# Designing a nanobody against HypA

An isoleucine, set between an asparagine and a glutamate on an acidic strand, marks the centre of this site on the hydrogenase maturation nickel metallochaperone HypA from an Omnitrophica bacterium. The site also takes in part of a helix and nearby loops, and the binder is a 120-residue nanobody (VHH). Every structure and binding effect described here comes from prediction, and none has been measured.

Target sequence: MHEYSLVNSVIKSIINKTKDLNIKKITSIKIKLGKLKMVSKEEFQDTFSFLASNTICEGAKLDIEETDDDILEIENIEVESDKD

Starting nanobody: EVQLVESGGGLVQPGGSLRLSCTTSTSLSSFNITGWYRQAPGKQRELVASISRGGTINYADSMKGRFTISRDNARNTVFLEMNNLTTEDTAVYYCNAIRFITRTFSVNYWGQGTQVTVSS

Folding the sequences together gives this model.
């Protein structure tokens, strides 16, 4: 499924780029999603909720900015600092 | 693991002053930007002040002249001195630290926040 491939690429990219940072929980992820990817914001969010299970992305708020292009780009993630 | 621990919040009368502190578990130089945000009830979280690793300071326009950001790299601590407080400054104040991973990808770390209440 096209949306599964795109969402998995985001999750894998986050995990790979943050592997040395010892992050336990991501609270928010901001992305740009181009309309030419042919996946709606709602489809992307629903698929993300499903595929993020059992990863550091589980439960993260997904903030999607739709753009008039074919770009899929991660802009930032937000992390709650460790307690105690 | 990154910890950001805020302190110094509290209840103060209008015209009063407070000093907020944020102590980080890692060297401040490991972050590209550190600073303070605040969120009042029913409002979006907004920048108060930030300081870059190289010492460049940025203030939100409404904070200029009343608030001062500073840091002590030896103690891994960032400060916010707040003077001439008004009820409009009532908010939860959050320490923020940003680490740039790539040109287009950053990680934002947030403390749990410290409440500042200005009550007349």
């Amino acid at each position: 499924m096209h949306e599964y491939s795109l969402v998995n690429s985001v999750i894998k990219s986050i995990i790979n780029k943050t592997k040395d940072l010892n992050i336990k929980k991501i609270t928010s992820i901001k992305i740009k999603l181009g309309k030419l990817k042919m996946v709606s914001k709602e489809e992307f969010q629903d698929t993300f909720s499903f595929l993020a299970s059992n990863t550091i992305c589980e439960g993260a708020k997904l903030d999607i900015e739709e753009t008039d292009d074919d770009i899929l780009e991660i802009e930032n993630i937000e992390v709650e600092s460790d307690k105690d | 693991e990154v910890q950001l621990v805020e302190s110094g919040g509290g209840l103060v009368q209008p015209g009063g002053s407070l000093r907020l502190s944020c102590t980080t578990s890692t060297s401040l130089s490991s972050f590209n930007i550190t600073g303070w945000y605040r969120q009042a009830p029913g409002k979006q979280r907004e920048l108060v002040a930030s300081i870059s690793r190289g010492g460049t300071i940025n203030y939100a326009d409404s904070m200029k002249g009343r608030f001062t950001i500073s840091r002590d790299n030896a103690r891994n601590t960032v400060f916010l001195e707040m003077n001439n407080l008004t009820t409009e400054d009532t908010a939860v104040y959050y320490c923020n630290a940003i680490r740039f991973i790539t040109r287009t990808f950053s990680v934002n770390y947030w403390g749990q926040g410290t409440q500042v209440t200005v009550s007349s």

Residues are numbered sequentially along each chain, without an antibody numbering scheme.

In the starting model, the nanobody's CDR3 runs alongside the target strand. Binder residues S106, N108 and W110 pair their backbones with the target's E75, I77, V79 and S81, as in a β-sheet. The binder's F105 lies between the strand and the helix, while its I101 and T102 reach the target's K17. Framework residues E1, Q3, L4 and Q112 lie near the target's S81 to K83.

Each round makes one mutation in the template, meaning the best design so far, and is compared with that template.

## Round 1: R99L

The predicted effect of R99L, in CDR3, is positive. The arginine only grazes the target's L21, whereas leucine settles against it. Light changes elsewhere accompany this: the binder's L4 loses side-chain packing with target S81, and its T104 with target E73. A nonpolar residue probably suits the neighbourhood of L21 better than a long, charged one. R99L enters the template.

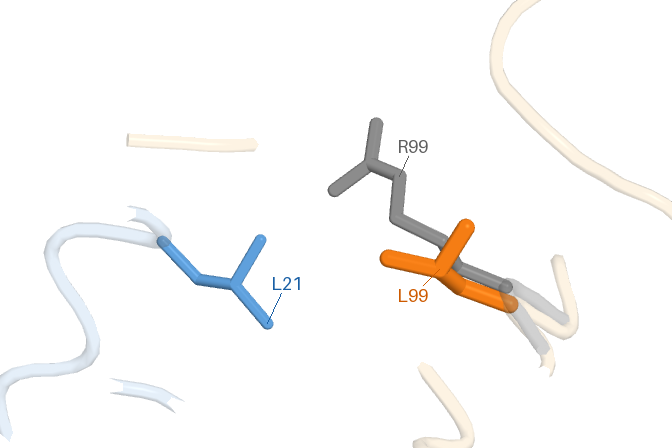
R99L beside the target's L21, with the old side chain in gray, the new one in orange and target residues in blue. Here and below, any dashes link polar atoms that lie close in one sampled model; the text follows the consensus of the predictions, so the two can differ.

## Round 2: I101L

I101L, also in CDR3, is predicted to be neutral. Like isoleucine, leucine rests against the target's K17, whose side chain has a nonpolar stem, and it also reaches target L21. The extra contact brings no evident gain, and the template keeps I101.

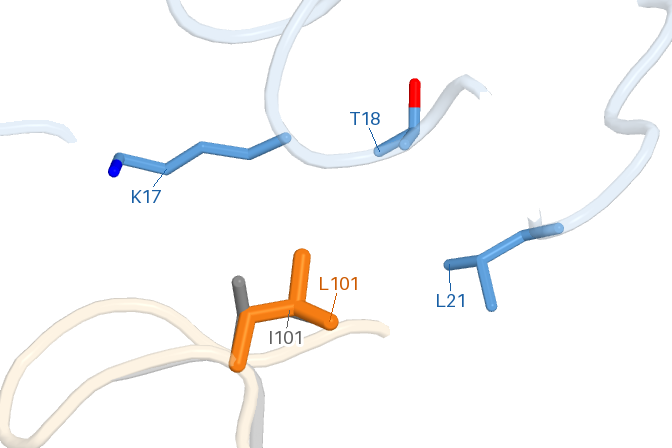
I101L with the target's K17, T18 and L21.

## Round 3: Y109P

For Y109P, at the end of CDR3, the predicted effect is strongly negative. Tyrosine covers the target's V79, but the proline variant cannot be placed reliably on the target. Proline removes the aromatic ring and constrains the backbone between two strand-pairing residues, the binder's N108 and W110. Either change could be responsible. Y109 stays.

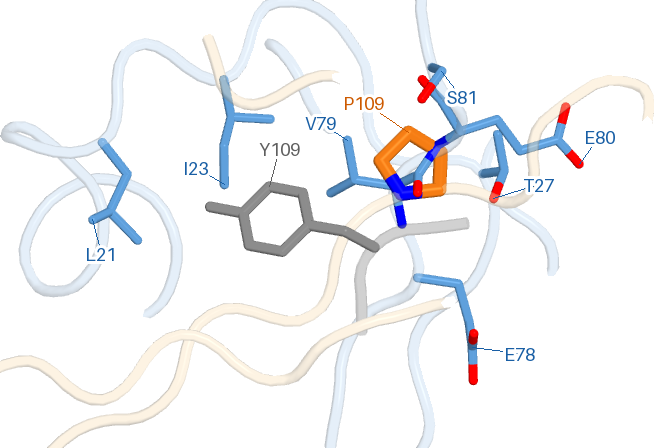
Y109P laid onto the earlier design's pose, near the target's L21, I23 and E78 to S81.

## Round 4: L99V

L99V has a neutral predicted effect. The shorter valine gives up leucine's contact with the target's L21 and finds no lasting replacement. Since this costs little, the gain in round 1 may owe more to removing arginine than to touching L21. The template retains L99.

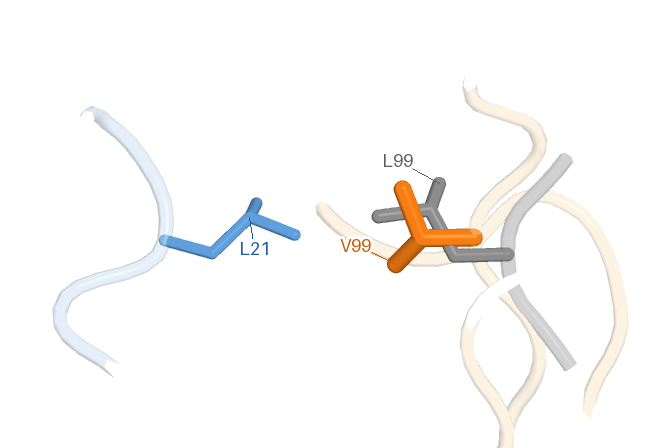
L99V beside the target's L21.

## Round 5: T34L

In CDR1, T34L leaves predicted binding about where it was. Neither threonine nor leucine makes a persistent contact with the target, so the added nonpolar surface has no apparent partner there. The mutation is not kept.

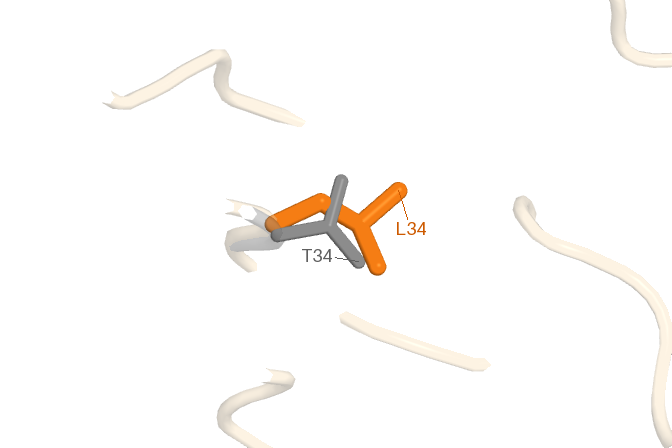
T34L, with no target residue close enough to be drawn.

## Round 6: T104Y

The CDR3 mutation T104Y has a negative predicted effect. Threonine brushes the target's E73, I74 and E75, and tyrosine, for all its size, only skims the last two. The binder's I101 also loses its contact with target K17. The ring may disturb the loop without finding a surface of its own to cover. T104 remains.

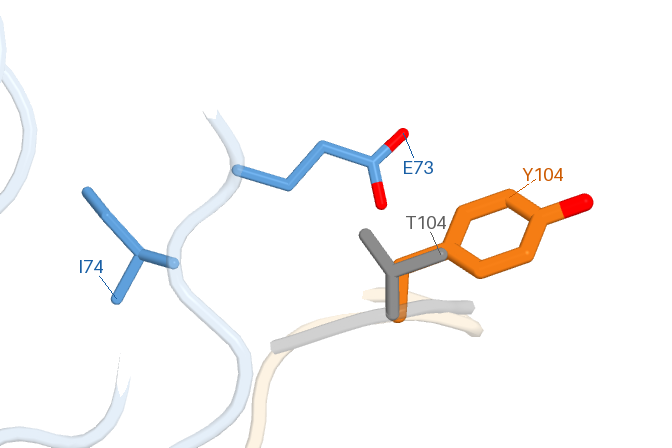
T104Y with the target's E73 and I74.

## Round 7: N108P

With N108P in CDR3, the predicted effect is negative, and large. Asparagine lies against the target's E78, and its backbone forms hydrogen bonds with target I77 and V79. The proline variant yields no dependable model of the complex. Proline has no amide hydrogen to donate, so it probably breaks the strand pairing. The template is unchanged.

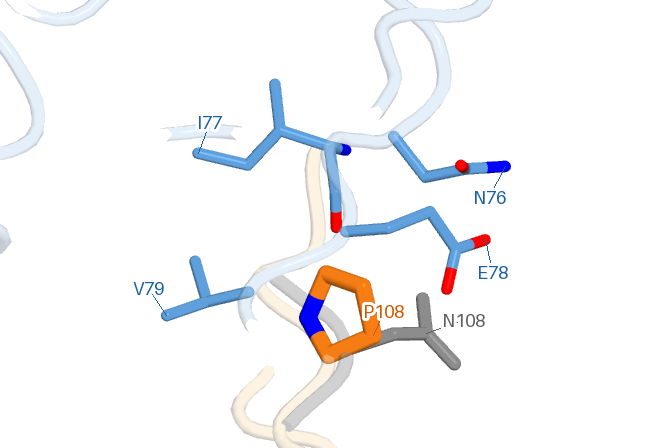
N108P laid onto the earlier design's pose, opposite the target's N76 to V79.

## Round 8: I101F

The predicted effect of I101F is sharply negative. Phenylalanine leaves the target's K17, which isoleucine contacts, and leans on target L21 instead. The binder's F105 also loses touch with target N76. Given that leucine is tolerated here, the larger, rigid ring seems to be more than this part of the loop can accommodate. I101F is dropped.

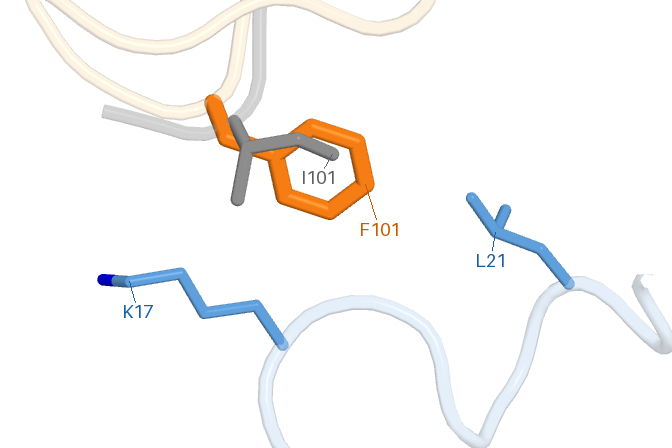
I101F with the target's K17 and L21.

## Round 9: I101V

I101V gives a positive predicted effect. Valine touches the target's K17 just as isoleucine does, so the contacts alone do not explain the gain. Together with the leucine and phenylalanine results, it suggests that a compact side chain fits best beside the helix. The template now carries R99L and I101V.

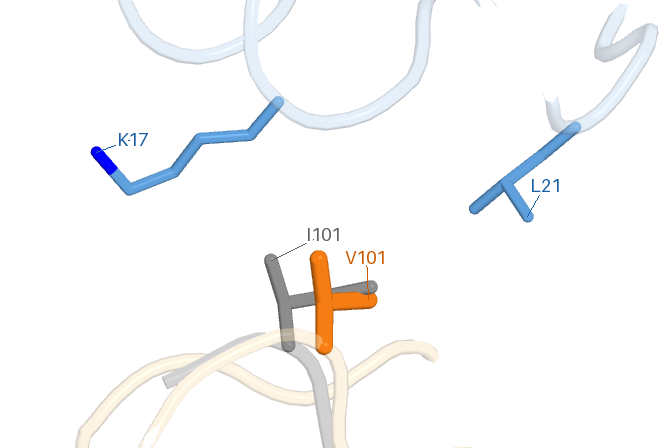
I101V with the target's K17 and L21.

## Round 10: N58D

N58D, in CDR2, comes out neutral in the prediction. The position has no regular contact with the target as either asparagine or aspartate, and the new charge is presumably too remote to matter. N58 is retained.

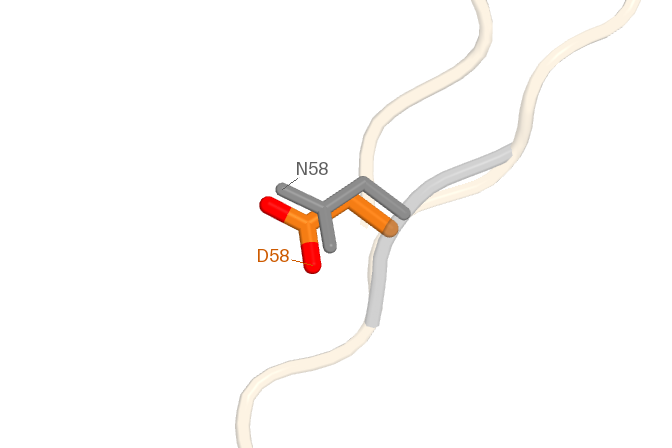
N58D, with no target residue near enough to be drawn.

## Round 11: F105Y

F105Y, in CDR3, has a strongly negative predicted effect. Phenylalanine bridges K17 and T18 on the target's helix and I74, N76 and I77 on its strand. With tyrosine, the position of the nanobody becomes uncertain. The only addition is a hydroxyl, which may lack room or a hydrogen-bond partner between helix and strand. F105 stays.

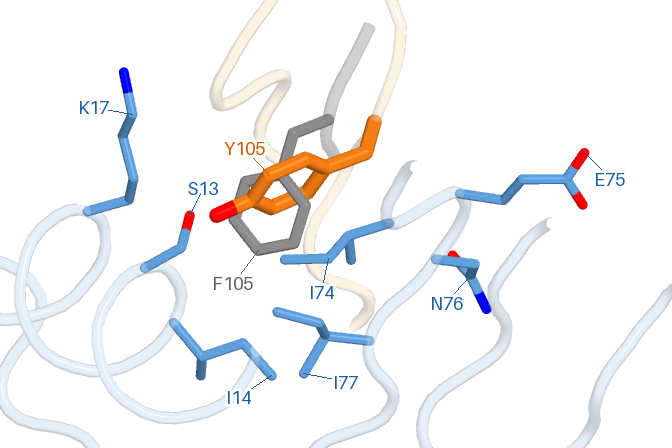
F105Y among the target's S13, I14, K17 and I74 to I77.

## Round 12: S106E

A large negative effect is predicted for S106E in CDR3. Glutamate preserves serine's backbone hydrogen bonds with the target's E75 and I77 and adds a contact with target N76. Farther along, the binder's Q3 loses target S81 while its L4 gains packing there, and its W110 loses target E80. Placing another negative charge beside an acidic strand is a plausible cause, though no direct repulsion is seen. The template keeps S106.

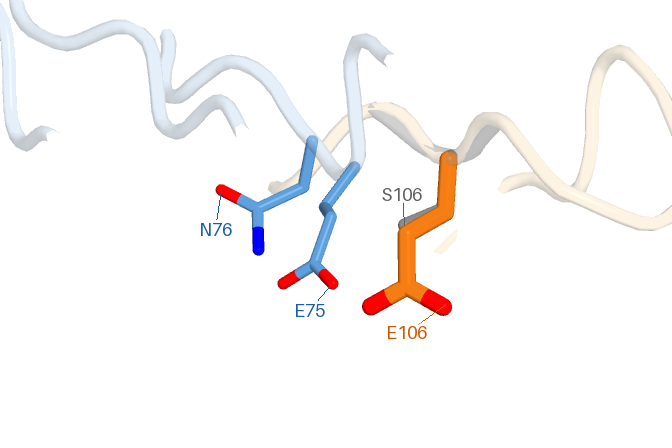
S106E with the target's E75 and N76.

## Round 13: V107G

V107G, midway along the paired stretch of CDR3, is strongly negative in its predicted effect. Valine sits against the target's I77, and with glycine no trustworthy binding arrangement emerges. Glycine removes that nonpolar contact and makes the backbone more flexible, both of which could undermine the pairing. The mutation is discarded.

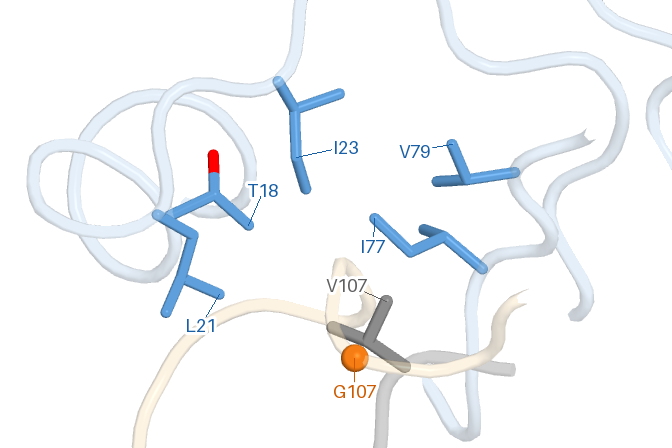
V107G laid onto the earlier design's pose, near the target's T18, L21, I23, I77 and V79.

## Round 14: V107I

For V107I, the prediction shows a large negative effect. Isoleucine keeps valine's contact with the target's I77, while the binder's T102 gains a contact with target K17 and its Q3 loses one with target S81. These small shifts do not account for so large a loss. With glycine also faring badly, the space may be closely matched to valine, which stays.

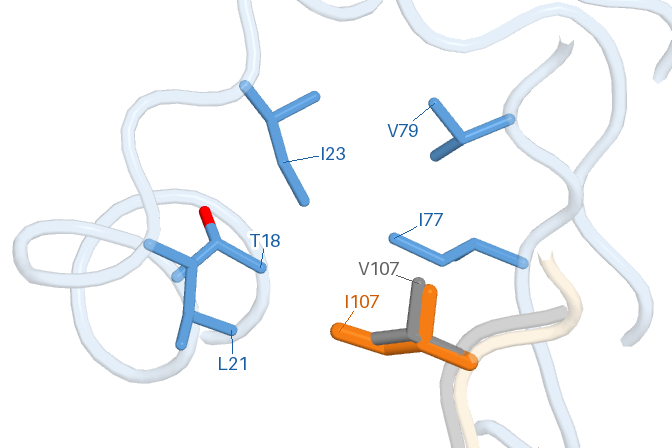
V107I with the target's T18, L21, I23, I77 and V79.

## Round 15: F105A

The predicted effect of F105A is heavily negative. Alanine cannot span the gap that phenylalanine fills between the target's K17 and T18 and the strand around target I77, and the variant finds no convincing placement. This suggests that the ring anchors the loop. F105 remains in the template.

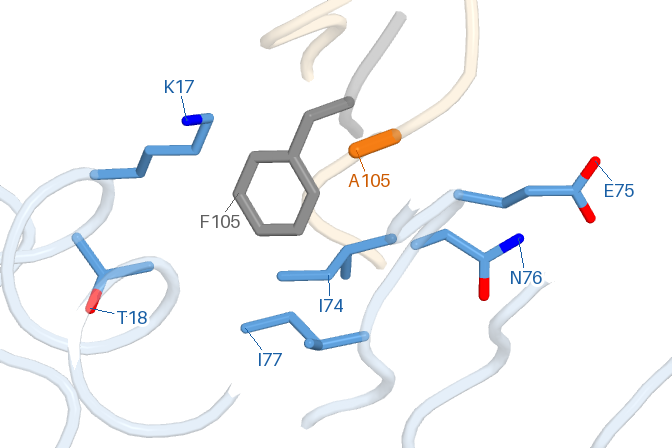
F105A laid onto the earlier design's pose, with the target's K17, T18 and I74 to I77.

## Round 16: V101D

V101D carries a strongly negative predicted effect. Aspartate replaces valine's nonpolar contact with the target's K17 with a salt bridge to the same residue. The binder's F105 trades target T18 for I14, its W110 loses target E80, and packing against target S81 passes from its Q3 to its L4. The charge pair apparently fails to make up for the lost nonpolar contact and the shifted fit. V101 is kept.

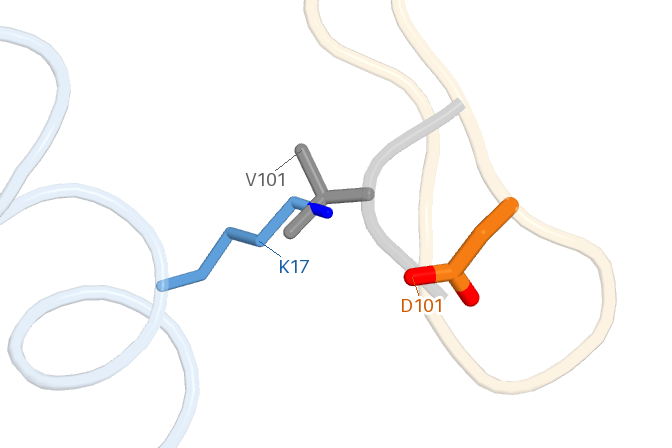
V101D and the target's K17, with the old binder laid onto the new pose.

## Round 17: N108I

The prediction gives N108I a positive effect. Isoleucine keeps the backbone hydrogen bonds with the target's I77 and V79 and the contact with target E78, and it extends to target N76. Unlike proline, it retains the amide hydrogen, and β-branched residues favor strand conformations, so it may steady the pairing while covering more surface. N108I joins R99L and I101V in the template.

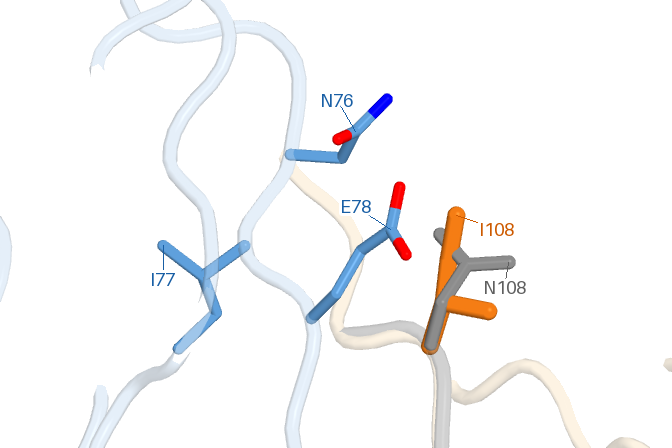
N108I opposite the target's N76, I77 and E78.

## Round 18: F105Y

Made on the template that now includes I108, F105Y has a large negative predicted effect. This time the complex can be modelled: tyrosine keeps the target's K17, I74, N76 and I77 but loses T18. The binder's Q3 also loses its contact with target S81 and its hydrogen bond to the backbone of target D82. As in round 11, the hydroxyl seems to fit poorly, and F105 stays.

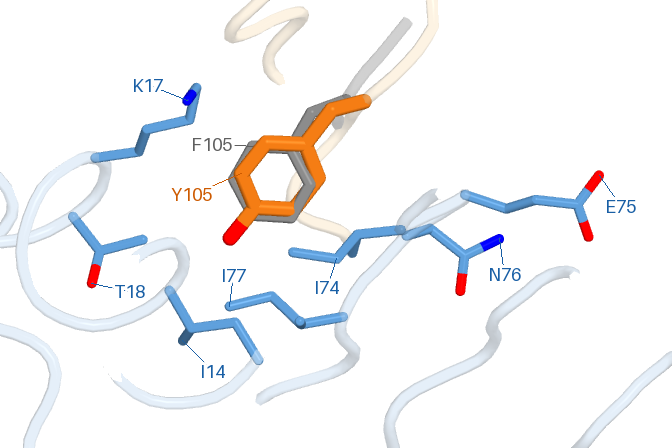
F105Y among the target's I14, K17, T18 and I74 to I77.

## Round 19: F105N

With F105N, the predicted effect is steeply negative. The nanobody binds in a different orientation in the model. Asparagine gives up all of phenylalanine's contacts and instead forms a hydrogen bond with the target's E78 and touches its E80. A small polar side chain appears unable to hold the loop between helix and strand. The mutation is not adopted.

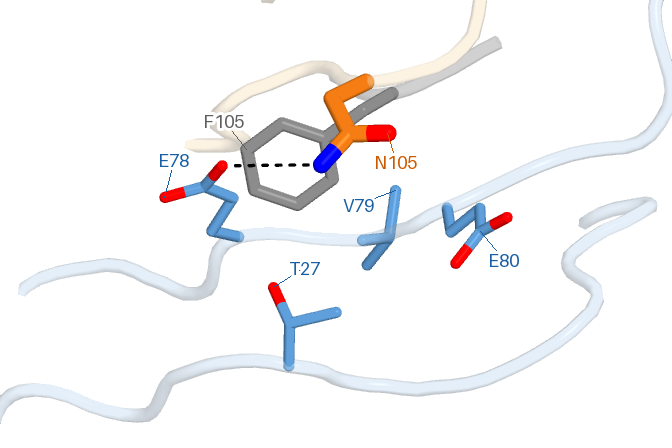
F105N with the target's T27, E78, V79 and E80, with the old binder laid onto the new pose.

## The final design

The best design is the template from round 17, carrying R99L, I101V and N108I. It is predicted to bind far better than the starting nanobody, and its interface is modelled with confidence.

Final nanobody: EVQLVESGGGLVQPGGSLRLSCTTSTSLSSFNITGWYRQAPGKQRELVASISRGGTINYADSMKGRFTISRDNARNTVFLEMNNLTTEDTAVYYCNAILFVTRTFSVIYWGQGTQVTVSS

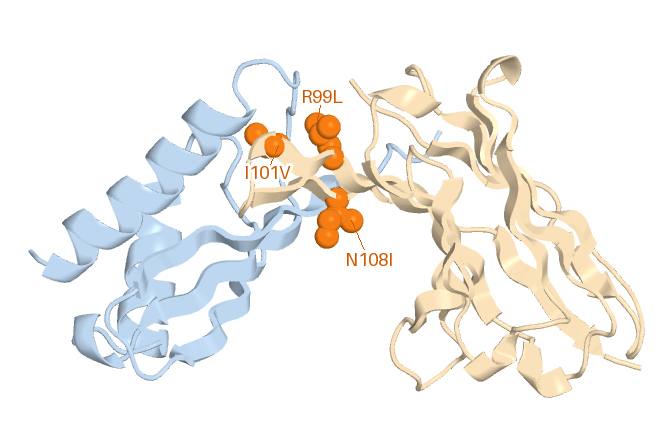
The final complex, with the target in pale blue, the binder in pale orange and the side chains that differ from the start as orange spheres.

## What this target wants from a binder

The predictions favor a binder that pairs with the target's strand from E75 to S81. Binder positions 106, 108 and 110 supply the backbone hydrogen bonds. Serine is preferred to glutamate at 106, and isoleucine does best of the residues tried at 108. In the final model, the binder's W110 also contacts target E78 and E80, and its Q3, L4 and Q112 meet the target loop from S81 to K83, although these residues are never varied.

Nonpolar side chains of the right size complete the predicted interface. The binder needs phenylalanine at 105, between the target's helix and strand, and valine at 107, against target I77. Its Y109 covers target V79. Leucine or valine serves at binder position 99, near target L21. Compact valine is favored at 101, even though it has no persistent target contact in the final model.

The predictions argue against proline at binder positions 108 and 109, aromatic rings at 101 and 104, acidic residues at 101 and 106, and every replacement tried at 105 and 107. The mutations tried in CDR1 and CDR2, away from the target, make little difference. An added contact, even a salt bridge, is no assurance of better predicted binding, which appears to depend more on a close fit and an undisturbed strand pairing.